The target is the transcription antitermination protein RfaH from Gammaproteobacteria.

Target sequence: MAVQRAWYLLQTKPRQEERARENLENQGYDCFAPKLSAERIRRGKRQTVVEPMFPGYLFIYLDQVADNWRPIRSTRGVSRMVTFNDMPLPVDSDIIEELRQRVAGQEPQSELKSGDTVQICQGAFADLDAIFECYDGTERVVLLLNLLHRTQRLTMPLASIRRV

Starting minibinder sequence: QLPNLILELTIRIKIPNTNFWLPFLTEMKPGQKGKLEIDLLGSDWKFEFEVSPKTGEMKGEIEVDDPDMEVDYEAKPKKQQ

This is the structural model for those sequences.
């Protein structure tokens, strides 16, 4: 069975996801660079920023046989294509549709409120859910976690969490 | 020795600083070797897979220099429709 069209993963140069996407789309390729809105503290202010969902990555829709793949690797902003045995490795198409629905349903987040569930994204507690309690100044938050059968109150950077 | 065996390989790569795992699907045959390379923040991550020509068993080796890089894989015989 021949694979006609599939989504593939490109690595971009650091923070050049939009440069790569624009250059590829100008060449006629169909790209998907999903982004999410997140609340961040910048220069002492809370603000909503739009950031890549997958920093350093971009999806591209290609026909394995019909499309010319050589210009992709030389496109400004593109670092490399993810390959297996020197063949581009297709991404499961079901995940692309899931990502589109997640992006389409997103609204900008408001300020966190006491009792909100958040997820820790960095550090030793990465991937744990926590309960937001309050801000600690403009750049840190106080969270409640259950660790080793005990509830712990931890203070960590606002940039280290996201709303679930 | 195993002329009709095709393994369906699922490779899942965790995208750094996220909880998201990207699934990739491919196929391997007995005696085949495969390599997956990822360039992340200037580091090369190489994952090598081999299917035994005699037994059809799959072996994988991972060369990583970043302890936060996560990958997993699974291989199953391809089912007929």
């Amino acid at each position: 069975m021949a694979v006609q069209r599939a989504w593939y993963l490109l690595q971009t140069k650091p923070r050049q996801e939009e440069r790569a996407r624009e250059n590829l789309e100008n060449q006629g390729y169909d790209c998907f660079a999903p982004k999410l809105s997140a609340e961040r503290i910048r220069r002492g202010k809370r603000q909503t920023v739009v950031e890549p969902m997958f920093p350093g990555y971009l999806f591209i829709y290609l026909d394995q046989v019909a499309d010319n793949w050589r210009p992709i690797r030389s496109t400004r902003g593109v670092s490399r294509m993810v390959t297996f045995n020197d063949m581009p490795l297709p991404v499961d198409s079901d995940i692309i549709e899931e990502l589109r629905q997640r992006v389409a349903g997103q609204e900008p987040q408001s300020e966190l409120k006491s009792g909100d569930t958040v997820q820790i994204c960095q550090g030793a507690f990465a991937d744990l859910d926590a309960i937001f309690e309050c801000y600690d100044g403009t750049e840190r938050v106080v969270l409640l976690l259950n660790l080793l059968h005990r509830t712990q109150r931890l203070t960590m950077p606002l940039a280290s969490i996201r709303r679930v | 020795q195993l002329p009709n065996l095709i393994l369906e390989l699922t490779i899942r790569i965790k995208i750094p600083n996220t909880n998201f795992w990207l699934p990739f699907l491919t196929e391997m045959k007995p005696g085949q070797k495969g390599k997956l390379e990822i360039d992340l923040l200037g580091s090369d991550w190489k994952f090598e897979f081999e299917v035994s020509p005699k037994t059809g068993e799959m072996k994988g080796e991972i060369e990583v220099d970043d302890p936060d890089m996560e990958v997993d894989y699974e291989a199953k015989p391809k089912k007929q429709q």

All structures and outcomes here are computed predictions, not experimental measurements.

We begin with F24I. The binder's F24, on its second strand, rests against the target's L9, L89 and V91. How should we characterise the outcome? Predicted binding is impaired, and the starting design remains the baseline. The variant cannot be placed on the target with confidence, so we have no new contacts to read. A shorter, branched side chain probably cannot cover this hydrophobic patch as the ring does.

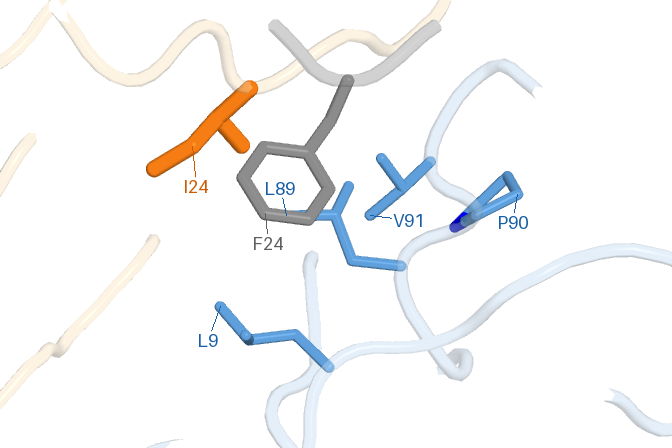
F24I is shown with the old side chain in gray, the new one in orange, and the target's L9, L89, P90 and V91 in blue. The close-ups each come from a single predicted structure, whose polar contacts are dashed; the discussion ignores those that don't recur across predictions.

On the binder's third strand, L36 leans on the target's F84. Relative to the baseline, is the L36S variant a tighter or a looser binder? Looser, by prediction, so leucine stays. No reliable bound arrangement emerges, but a small, polar serine is presumably a poor replacement for leucine against an aromatic ring.

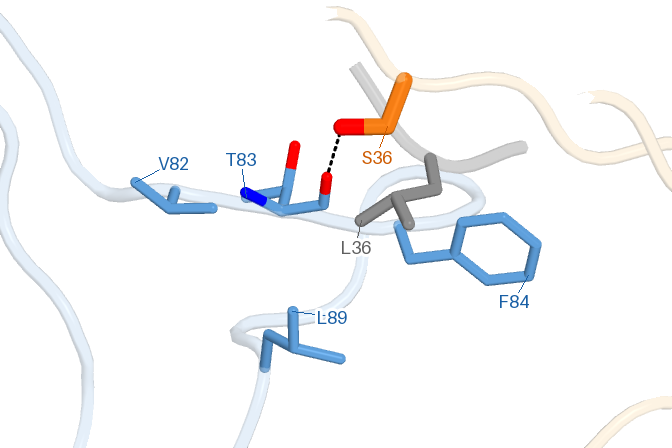
L36S is shown beside the target's V82, T83, F84 and L89.

W45, on the binder's fourth strand, makes no consistent contact with the target. If the binder carried W45F, would binding get stronger? No, it is expected to stay about the same, and the baseline keeps tryptophan. Phenylalanine does not engage the target either. Elsewhere, binder F24 picks up target P90 and binder D39 forms a salt bridge with target R80, so extra contacts in a model need not mean a better design.

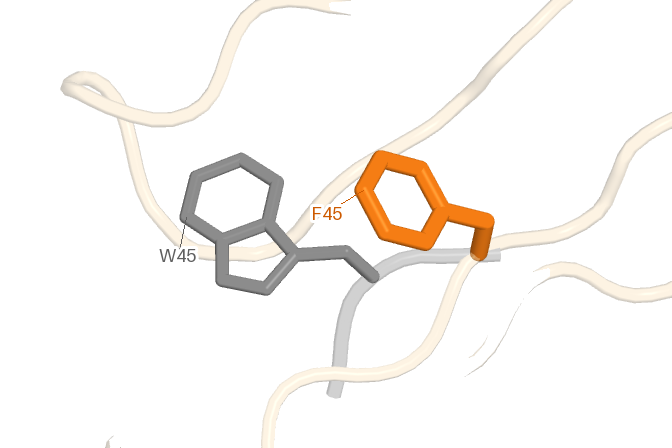
W45F is shown with the old binder laid onto the new pose and no target residue near enough to draw.

The next step is I38V, at a third-strand binder residue that only grazes the target's Y57 and R80. Would you call the result a stronger or weaker binder? Weaker, as computed, so isoleucine stays. The variant's placement is uncertain, and contacts cannot explain the loss. Valine is just one carbon smaller, which suggests that a close fit matters here, either against the target or within the binder.

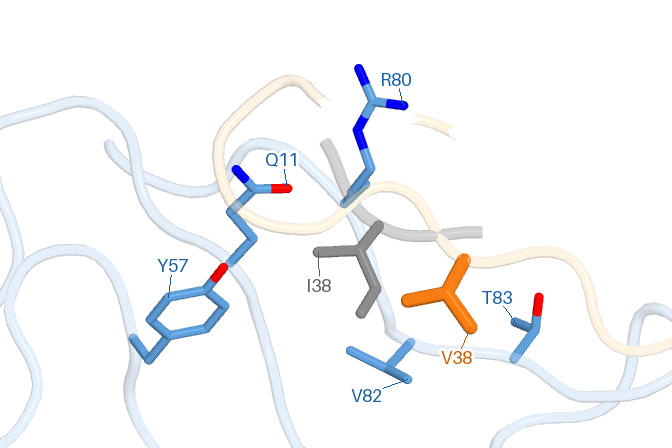
I38V is shown with the target's Q11, Y57, R80, V82 and T83.

L41 lies in a binder loop, with no lasting hold on the target. Does L41F enhance binding? Yes, it enhances predicted binding and becomes the baseline. The new ring lies against the target's F54. Binder L36 also gains target L89 and binder I38 gains target Y57, while binder F20 leaves F54 and binder K35 loses its backbone hydrogen bonding to target N85. The larger aromatic side chain probably reaches a surface that leucine could not, though the surrounding shifts may contribute.

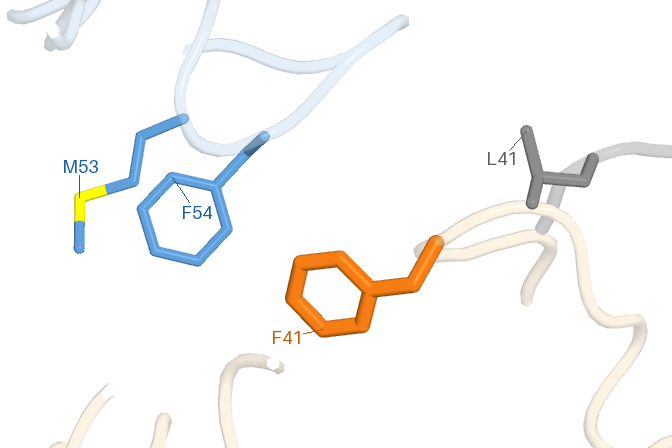
L41F is shown near the target's M53 and F54, with the old binder laid onto the new pose.

G34, on the binder's third strand, just brushes the target's F84 and N85. With G34W, is binding increased, decreased or unchanged? Predicted binding is greatly decreased, and glycine stays. There is no trustworthy pose to inspect. A likely reading is that the binder passes too close to the target here to make room for tryptophan.

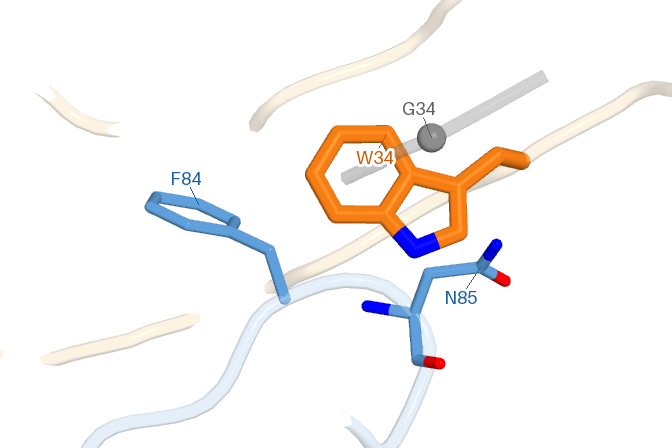
G34W is shown next to the target's F84 and N85.

In the current baseline, the binder's loop residue F20 sits against I95 and E98 on a target helix. What is the binding outcome of F20L? Modelled binding improves, and the substitution joins L41F in the baseline. Leucine contacts the target's E98 and R102. Charged residues have nonpolar stems, and a flexible aliphatic side chain may settle against them more easily than a rigid ring.

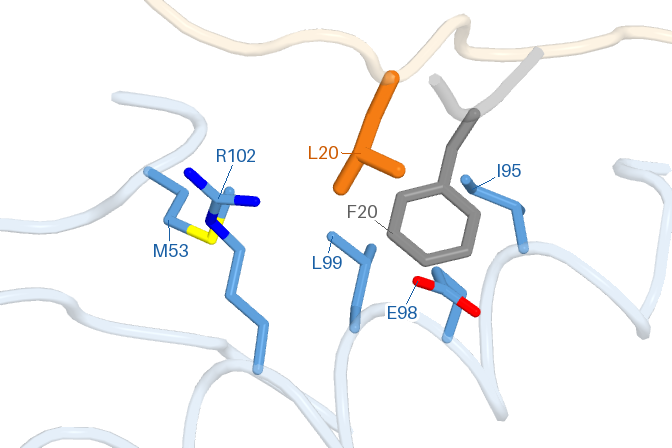
F20L is shown among the target's M53, I95, E98, L99 and R102.

In the same binder loop, I15 touches the target's F54. Does I15V bind more tightly or more loosely than the baseline? More loosely, the prediction says, so isoleucine is retained. Valine still touches F54, so no lost partner accounts for the result. The shorter side chain may simply bury less of the ring.

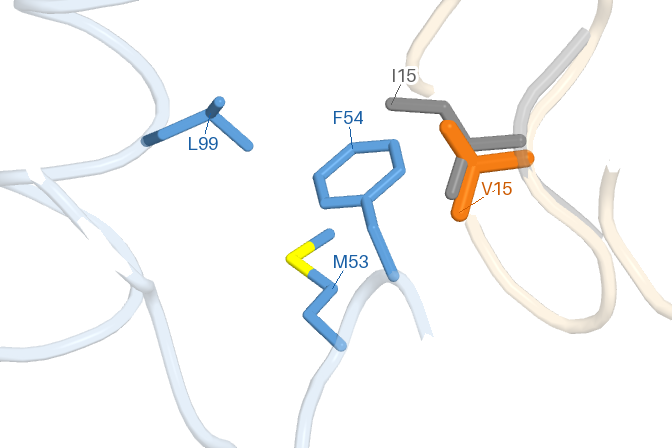
I15V is shown with the target's M53, F54 and L99.

Nearby, the binder's N17 has no regular partner on the target. Would N17T make binding stronger? No, it is predicted to weaken sharply, and asparagine stays. Threonine finds no partner either, yet distant contacts disappear: binder M28 with target F84, binder L36 with target L89, and the backbone hydrogen bond from binder E37 to target R80. Asparagine can adopt turn geometries that threonine disfavors, so it may be shaping the loop in a way that seats the whole binder.

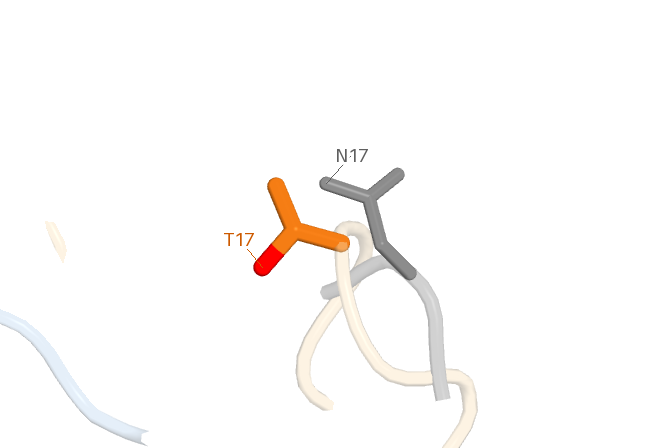
N17T is shown with the old binder overlaid on the new pose and no target residue within drawing range.

Now take L20V, where the binder's leucine meets the target's E98 and R102. Would you expect a stronger or weaker binder? The computed answer is weaker, and the baseline keeps leucine. Valine meets the same residues, but perhaps less snugly. Since leucine outranks both phenylalanine and valine, the position seems to suit an aliphatic side chain of intermediate reach.

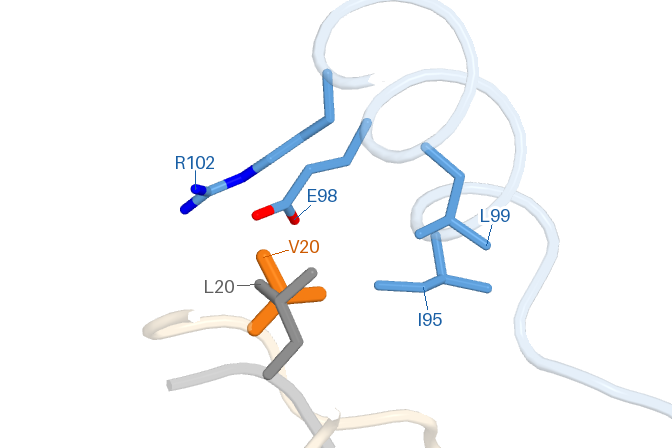
L20V is shown against the target's I95, E98, L99 and R102.

P23, on the binder's second strand, nestles against the target's D92 and I95 and shares a backbone-to-backbone hydrogen bond with D92. Does P23N enhance binding? Yes, in the prediction it does, and it is carried forward with L41F+F20L. Asparagine keeps the hydrogen bond but gives up proline's packing. Binder I15 and L20 now reach target I95, while binder L22 loses target F54 and binder L36 loses target F84. Removing proline's constraint may relax the strand and let the neighboring loop settle onto the target helix.

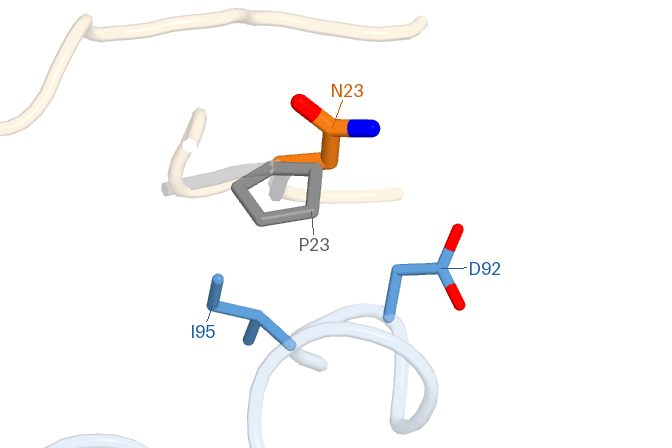
P23N is shown beside the target's D92 and I95.

From the binder's fourth strand, F49 presses on the target's F84. How would you classify the effect of F49Y on binding? As a large predicted decrease, so phenylalanine stays. Tyrosine still meets F84, but binder M28 no longer does. The added hydroxyl is probably costly to bury in this nonpolar cluster, and it may displace its neighbors.

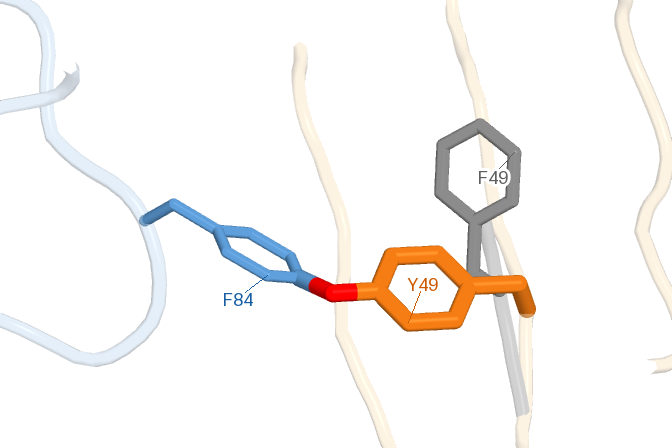
F49Y is shown with the target's F84.

K33, on the binder's third strand, now makes only glancing contact with the target's N85. How would you describe the outcome of K33V? Predicted binding is essentially unchanged, and the baseline keeps lysine. Valine skims N85 just as lightly, suggesting that neither the charge nor the length of this side chain matters much.

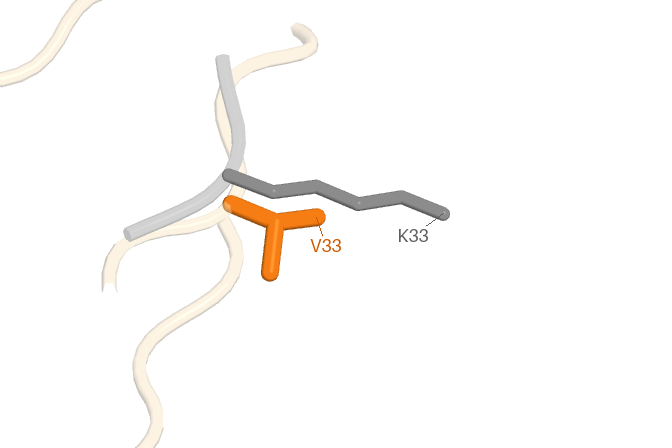
K33V is shown with no target residue close enough to appear.

This step returns to the binder's F24, still seated on the target's L9, L89 and V91. Is the F24Y variant tighter or looser than the baseline? Far looser, as modelled, and it is set aside. Tyrosine keeps those partners, but binder I15 and L20 both lose target I95. Its hydroxyl probably suits the hydrophobic patch poorly and nudges the binder out of place. Together with F24I, this points to a site that prefers a wholly nonpolar ring.

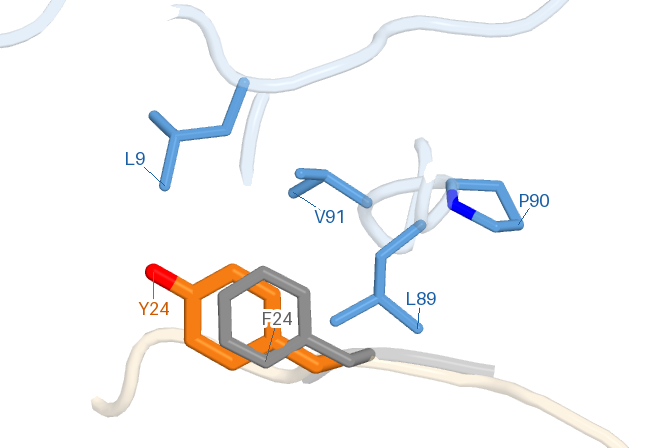
F24Y is shown among the target's L9, L89, P90 and V91.

Consider G34F, at the binder glycine that lies at the edge of contact with the target's F84 and N85. Would binding get stronger? No, it is expected to become much weaker, and glycine remains. The ring does lodge against F84 and N85, and binder L36 regains F84. However, binder F24 loses target V91, and binder L25 loses both its backbone hydrogen bond with target P90 and its contact with target D92. Bulk here seems to lever the second strand away from the target, and crowding would fit the tryptophan result too.

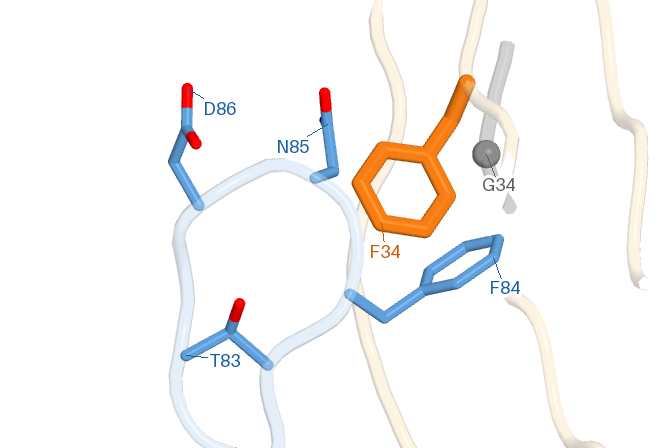
G34F is shown with the target's T83, F84, N85 and D86.

The best design overall carries F20L+P23N+L41F. It ranks far above the start, and its interface is predicted with confidence.

Final sequence: QLPNLILELTIRIKIPNTNLWLNFLTEMKPGQKGKLEIDLFGSDWKFEFEVSPKTGEMKGEIEVDDPDMEVDYEAKPKKQQ

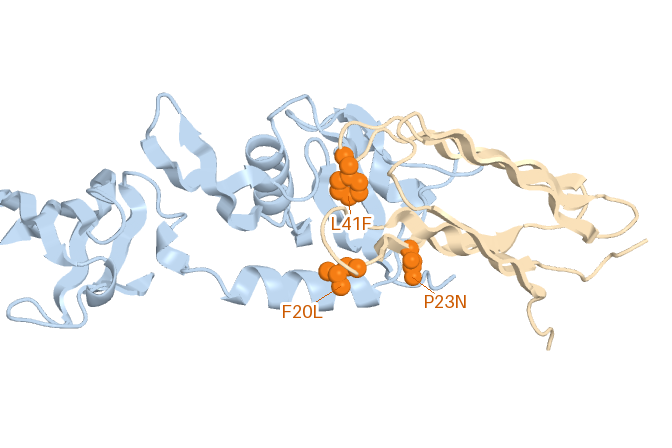
The whole final complex is shown with the target in pale blue, the binder in pale orange, and the side chains that differ from the start as orange spheres.

So what does this target want from a binder? The predictions favor closely fitted nonpolar side chains around a strand whose backbone, at binder N23 and L25, hydrogen-bonds to the backbone of target D92 and P90. On that strand, they prefer asparagine to proline at position 23, and phenylalanine at 24 for the target's L9, L89 and V91. The target's F84 is met by binder L9, T26, M28 and F49, with phenylalanine preferred to tyrosine at 49. Around the target's F54 and Y57, they favor phenylalanine at binder position 41 and isoleucine at 15 and 38. Leucine suits binder position 36, against target L89, and position 20, against the target helix bearing I95, E98 and R102.

The predictions argue against adding a hydroxyl to the binder's rings at 24 and 49, shrinking its side chains at 15, 24, 36 and 38, or going smaller than leucine at 20. They also favor keeping bulky rings away from binder G34, and retaining binder N17 even though it has no stable contact with the target.